Side-chain changes in a nanobody against a Streptomyces SnoaL-like protein

The starting design is a 121-residue nanobody (VHH) set with its CDR3 in a largely hydrophobic pocket of a SnoaL-like domain-containing protein from Streptomyces. All structures and binding effects described here are computed rather than measured. Residues are numbered sequentially along each chain, not by an antibody scheme.

Target sequence: MTVPTSREVLEGFLSALQAHGARQAFERYAVEDYVQHNPNAGKGREGAIAYLEEEAAKGGRATVKRIIGDGEMVALHLHMEFADGSPDLAIVDIWRVENGKLVEHWGVAQEISKASVSAMF

Starting nanobody: QVQLVESGGGLVQAGGSLRLSCAASGFSSNILMQRWYRQAPGKEREWVAAIYGGNGNRYYADSVKGRFTISRDNAKNTVYLQMNSLKPEDTAVYYCNVMRGSGFFLFLQYWGQGTQVTVSA

Computed backbone of the complex, before any changes:
Amino acid sequence: MTVPTSREVLEGFLSALQAHGARQAFERYAVEDYVQHNPNAGKGREGAIAYLEEEAAKGGRATVKRIIGDGEMVALHLHMEFADGSPDLAIVDIWRVENGKLVEHWGVAQEISKASVSAMF
Amino acid sequence: QVQLVESGGGLVQAGGSLRLSCAASGFSSNILMQRWYRQAPGKEREWVAAIYGGNGNRYYADSVKGRFTISRDNAKNTVYLQMNSLKPEDTAVYYCNVMRGSGFFLFLQYWGQGTQVTVSA
């Protein structure tokens, strides 16, 4: 049996999020002591589940633009649209994967400007 | 410790003006947006205005465009909503919101307690 690539782990996680929700996706694809690099985040996998369940209840749309995997690292580039009409964000979420599990997460977000000389996506 | 304190609500006649303030404390970097929402009795809370944390670009719901202006005083850590040409339909509790975080899988939102705005005919 082969160990899944970091890209395959992320793709499985995203599919499980879509089909089954945050709790099942995180319990299947993330370690219990999952690390997020934000001082106000809840701790571990349970903190990430609680956060994402709250965000899912608000609606909106996150559209995948690119997935880039390299060794244990995988990045997700996406366009976030909020259901309430507030302005969009361009986002990159980055994970480290170990033994087929998401173990560590970083991210950046960028405002979307209509004055940009190049398309934002 | 993040805190948001709103002020400036009150009773005003149609055509009048009010300026709401939202004093923020306990925030570091990673502020993505600062926003105003409102909720009329028996209605769902709706987005009113937003200002991006980085570039300061400002956005408005169609119902308030041209009448309301969001602004920020970084020295005072305060966001304002200048409301002009007020209509009875603007009657609502107005809420200050700060969104911070570093990616779709970690947005944190903070809400003030709200300030009542009542516009009489």

In CDR3, F104 packs against target L52, A62, L78, M80 and I91, F105 against target F13, L17, L52, D93 and W95, and F107 against target Y51, F82, L89 and I91. Their backbone forms hydrogen bonds with target Y51 and D93. Binder L106, L108 and Y110 meet the target's polar Q36–A41 loop. Elsewhere, binder R35, Y37 and W47 hold the target's D84–P87 loop, CDR2 lies along target P87 and E111, and L32 of CDR1 rests on target L89 and A109. Each mutant is built on and compared with the baseline, the best design up to that point.

(1) The first mutant carries Y52H in CDR2 with M99W and L106Y in CDR3, and is predicted to destabilize the complex strongly. In the baseline, Y52 packs on target P87 and E111, M99 on target F82, and L106 on target Q36, N38 and A41. The larger rings at 99 and 106 may crowd the interface, but the mutant has no reliable pose in which to check this.

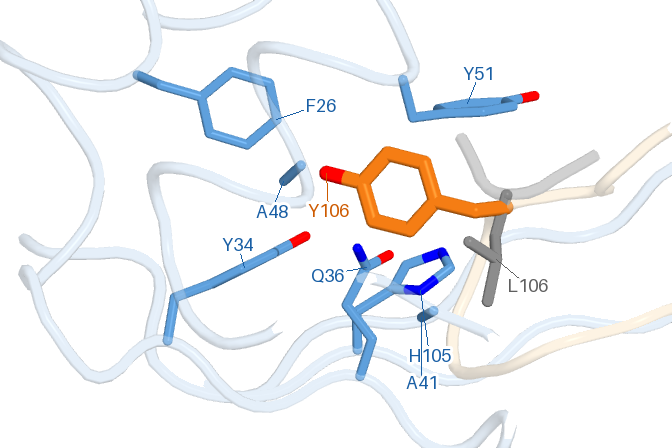
L106Y near target Q36, A41, Y51 and H105, with the mutant laid onto the baseline pose (old side chain gray, new one orange, target residues blue). Only one of the repeated predictions is pictured each time, with dashes for its possible hydrogen bonds; only those that persist from model to model count as bonds in the text.

(2) G53L and Y59F, both in CDR2, are together predicted to destabilize the complex. Baseline G53 only grazes target E111, while Y59 packs on target P87. Leucine adds bulk and limits backbone flexibility, and phenylalanine removes a hydroxyl. With the mutant's placement uncertain, neither effect can be singled out.

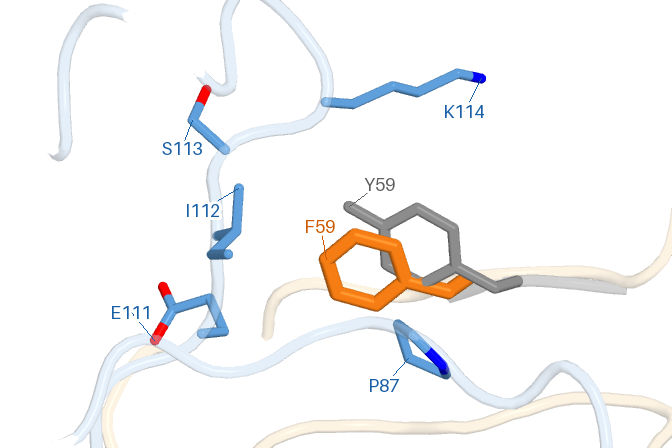
Y59F beside target P87, E111 and I112.

(3) Combining Y52F in CDR2 with G103R and L106I in CDR3 is predicted to be highly destabilizing. No dependable pose emerges. Baseline G103 lies close to target Y51, I91, D93, G107 and V108, where a long, charged side chain may not fit, although the other changes could also contribute.

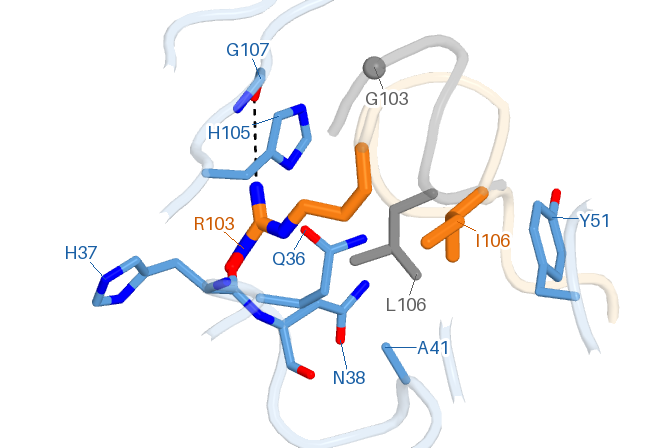
G103R and L106I among target Q36, N38, Y51, H105 and G107.

(4) Y52F paired with L106S is predicted to stabilize the complex. F52 gives up tyrosine's hydrogen bonds to the backbone of target D88 and I112, but keeps its packing on P87 and E111 and adds L89. S106 trades leucine's packing for a backbone hydrogen bond to target N38. Binder N57 and Y59 now bond to target E111 in place of G54, and binder M33 leaves target P87 and L89. A small polar residue plausibly suits the amide-rich loop, though the two changes are not separated. Both enter the baseline.

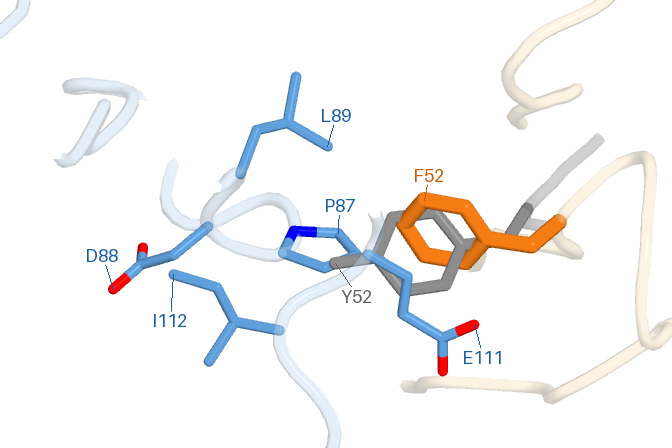
Y52F against target P87, L89 and E111.

(5) A mutant with F52Q in CDR2 and R100E and F105N in CDR3 is predicted to destabilize the complex. Q52 stays on target E111 and bonds to the I112 backbone, but loses P87 and L89. Binder position 100 only brushes target N40 with either charge. N105 abandons the packing of F105 on target F13, L17, L52, D93 and W95, and emptying this hydrophobic site seems the likeliest cost.

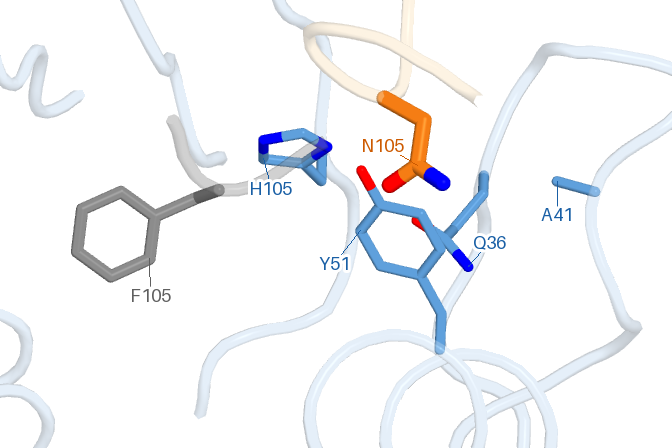
F105N near target Q36, Y51 and H105, with the old binder laid onto the new pose.

(6) Marked destabilization is predicted for F52W in CDR2 with F104L and S106T in CDR3. The mutant cannot be placed with confidence. Leucine would probably fill less of the space that F104 occupies between target L52, A62, L78, M80 and I91, while the other changes add bulk near target P87 and N38. Their separate effects are unresolved.

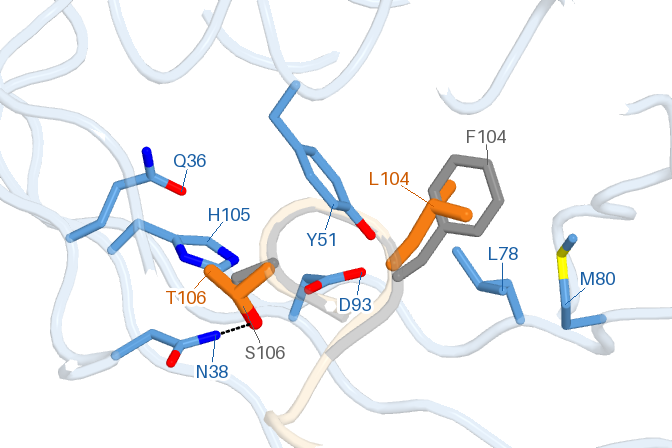
F104L and S106T with target Q36, N38, Y51, L78, M80 and D93.

(7) G103R alone is predicted to destabilize the complex severely. Again there is no trustworthy pose. The glycine makes only light contact with target I91, D93, G107 and V108, so its value probably lies in its small size or backbone freedom. Even the nearby acidic D93 does not appear to compensate for arginine, and this change could by itself account for mutant 3.

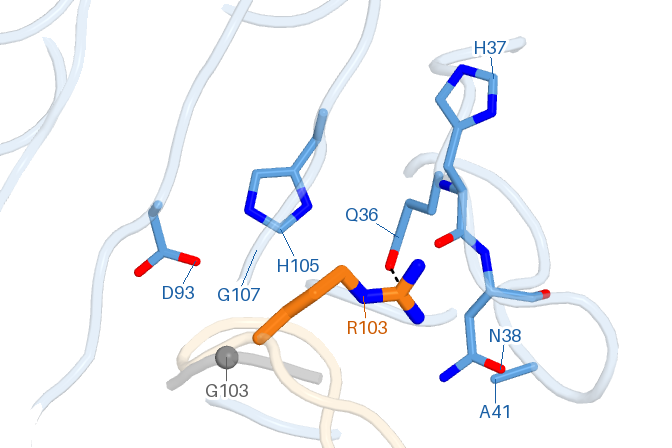
G103R near target N38, D93, H105 and G107.

(8) The single CDR3 change G101S is predicted to stabilize the complex substantially. Glycine has no persistent target contact here, whereas serine donates or accepts a hydrogen bond at the backbone of target A109. Binder L32 gains target Q110, M33 regains L89 and S106 bonds to Q36, while binder M33 and M99 leave target F82 and F107 leaves L89. Serine probably ties CDR3 to the target strand and reduces the loop's flexibility. It joins the baseline.

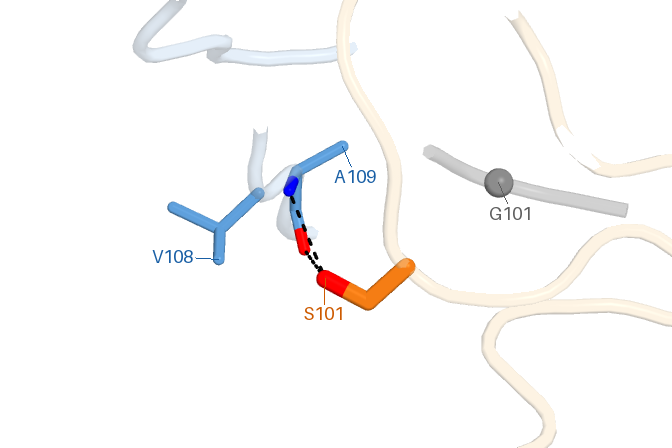
G101S beside target V108 and A109.

(9) Enlarging the CDR3 ring with F104W is predicted to be strongly destabilizing. Tryptophan still packs on target A62, L78, M80 and I91 and keeps the backbone bond to D93. It loses the packing on target L52 and the backbone bond to Y51, which suggests that the larger ring shifts the loop away from the helix bearing them.

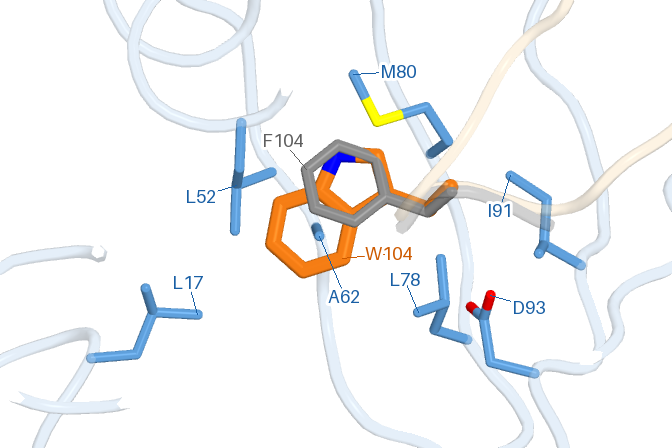
F104W among target L52, A62, L78, M80, I91 and D93.

(10) L32D in CDR1, with S101G and L108M in CDR3, is predicted to destabilize the complex considerably. D32 loses leucine's packing on target L89, A109 and Q110, a patch poorly suited to a short, charged side chain. G101 forfeits the bond to target A109. M108 adds target N40 to its contact with N38, evidently too little to compensate. Given mutant 8, the return to glycine probably explains at least part of the loss.

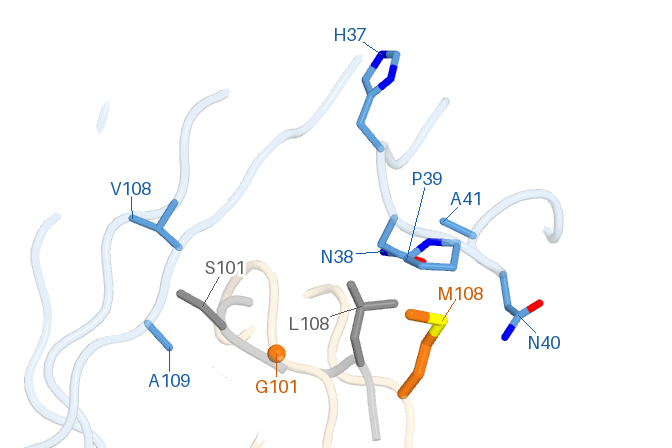
L108M and S101G with target N38, N40, V108 and A109.

(11) For the CDR2 change F52W on its own, the prediction is a large destabilization. Tryptophan keeps the packing on target P87, L89 and E111 and even adds a hydrogen bond to E111. However, binder L32 loses target Q110 and M33 loses L89. The wider ring may disturb neighboring CDR1, at a cost that the new bond does not repay.

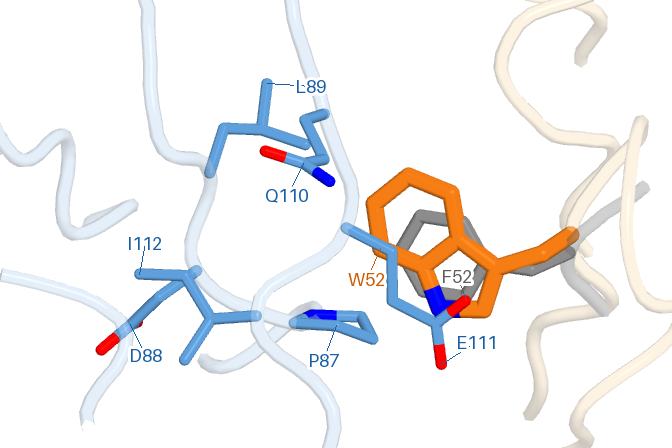
F52W against target P87, L89, Q110 and E111.

(12) F52Y in CDR2, with G103E and S106E in CDR3, is predicted to destabilize the complex sharply. The mutant has no well-defined pose. Glutamate at 103 would bring bulk and a like charge near target D93, and at 106 it replaces a serine bonded to target Q36 and N38. The result fits a need for glycine at 103 but does not isolate it.

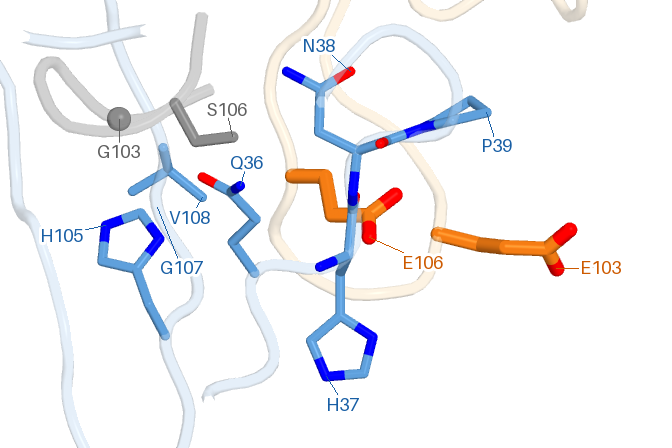
S106E and G103E near target Q36, N38, H105 and G107, with the mutant laid onto the baseline pose.

(13) N55S in CDR2, with L108N and Y110N in CDR3, is predicted to stabilize the complex. S55 hydrogen-bonds to target E111, where N55 had no lasting contact. N108 keeps leucine's packing on target N38 and adds a bond to N40, and N110 bonds to N40 where tyrosine only packed. Short polar side chains seem to match these polar partners, though no single change can take the credit. All three are carried forward.

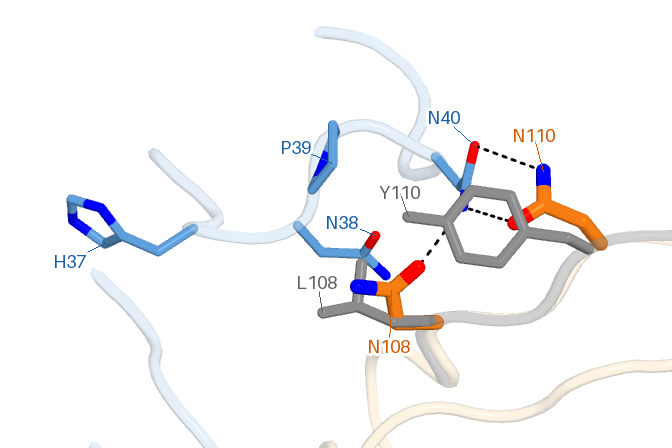
L108N and Y110N along target H37, N38, P39 and N40.

(14) Pairing M33T in CDR1 with S102Y in CDR3 is predicted to be very destabilizing. T33 no longer reaches target L89. S102 sits lightly against target I91 and G107–A109, whereas Y102 packs on target H37, N38 and P39, perhaps because the ring cannot fit in serine's place. Binder R35 also loses its bond to target S86. The added packing apparently fails to offset these losses.

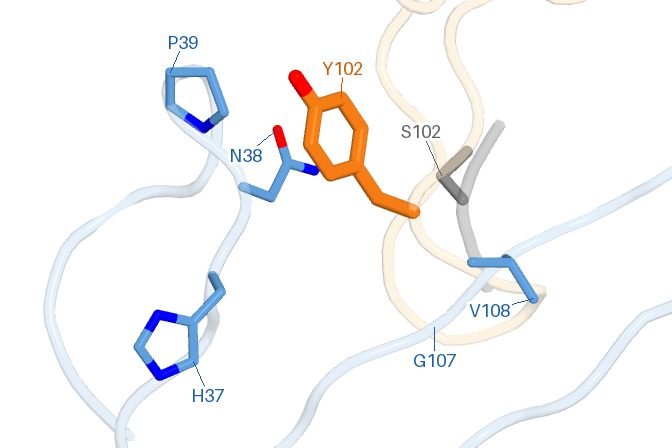
S102Y between target H37–P39 and G107–V108.

(15) A large destabilization is predicted when L32F in CDR1, S55P in CDR2 and S102T in CDR3 are combined. F32 and T102 touch the same target residues as their predecessors. P55 cannot donate a hydrogen bond and loses target E111, and binder M33 slips off target L89. Proline may also strain CDR2, but the contacts only partly explain the size of the effect.

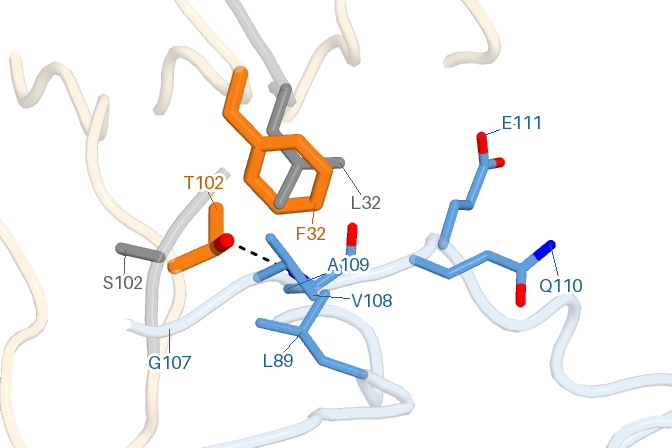
L32F and S102T with target L89, G107, V108, A109 and Q110.

(16) N57K in CDR2 with F105I in CDR3 is predicted to destabilize the complex greatly. Despite its positive charge, K57 hardly reaches target E111, which N57 both bonded to and packed against. I105 keeps target F13 and W95 but loses L17, L52, H105 and D93, including the backbone bond. Binder F104 also lets go of target Y51 and L52. Hydrophobicity alone seems insufficient at 105, although the lysine may share the cost.

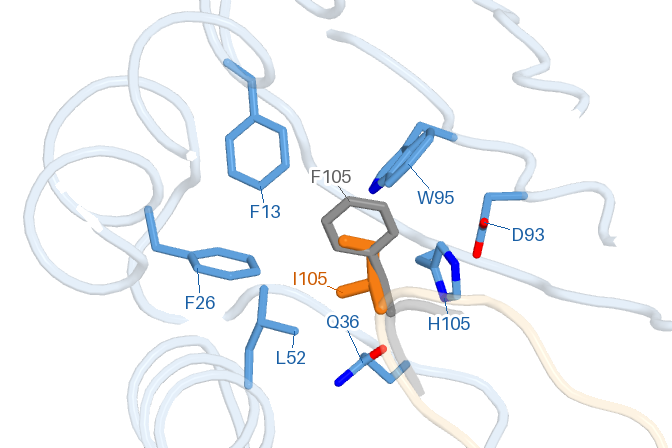
F105I among target F13, L52, D93, W95 and H105.

(17) The CDR3 change Q109S is predicted to be strongly destabilizing. Glutamine and serine both make only marginal contact with target N40, so the contacts do not explain the result. An effect on the loop's own shape is possible.

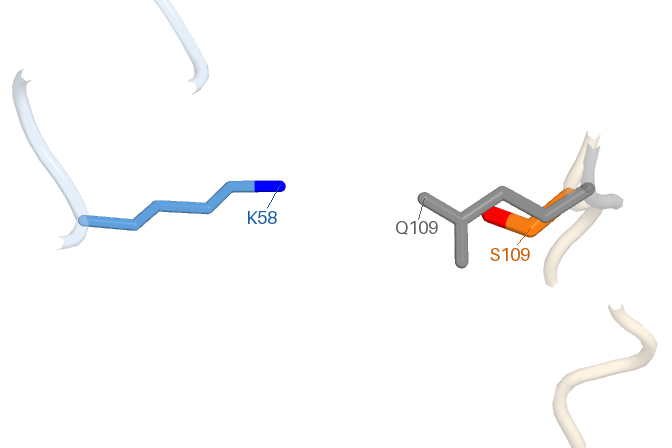
Q109S shown with target K58.

The best design overall is mutant 13, which differs from the start by Y52F, N55S, G101S, L106S, L108N and Y110N. It is predicted to form a much more stable complex, and its interface is modelled with confidence.

Final nanobody: QVQLVESGGGLVQAGGSLRLSCAASGFSSNILMQRWYRQAPGKEREWVAAIFGGSGNRYYADSVKGRFTISRDNAKNTVYLQMNSLKPEDTAVYYCNVMRSSGFFSFNQNWGQGTQVTVSA

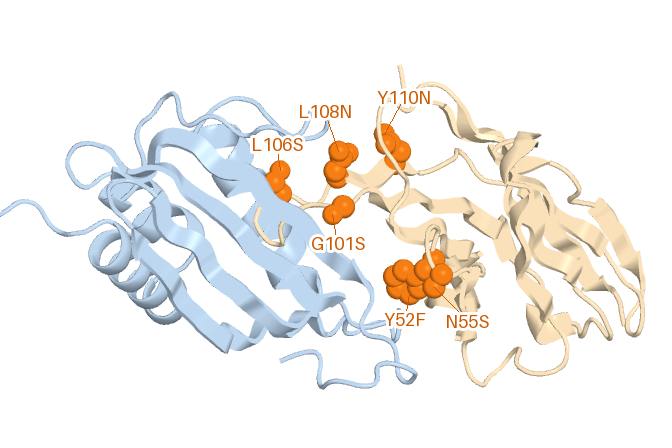
The whole final complex, with the target pale blue, the binder pale orange and the side chains that differ from the start as orange spheres.

The predictions favor a binder that fills this target's pocket with phenylalanines at 104 and 105, with backbone hydrogen bonds to target Y51 and D93. The neighboring F107, never varied, packs alongside them. Leading into the pocket, they favor small residues: serine at 101 to bond to the target A109 backbone, serine at 102 and glycine at 103.

Around the pocket, the predictions favor short polar side chains, with S106, N108 and N110 facing target Q36, N38 and N40, and S55 and N57 joining Y59 at target E111. Binder L32, M33 and F52 supply moderately sized hydrophobic cover for target L89, while the unchanged R35, Y37 and W47 hold the target's D84–P87 loop.

The clearest changes to avoid, each predicted to destabilize the complex on its own, are tryptophan at 52 or 104, arginine at 103 and serine at 109. Smaller residues at 105, aspartate at 32, proline at 55 and tyrosine at 102 also look unfavorable, though they were tried only in combinations.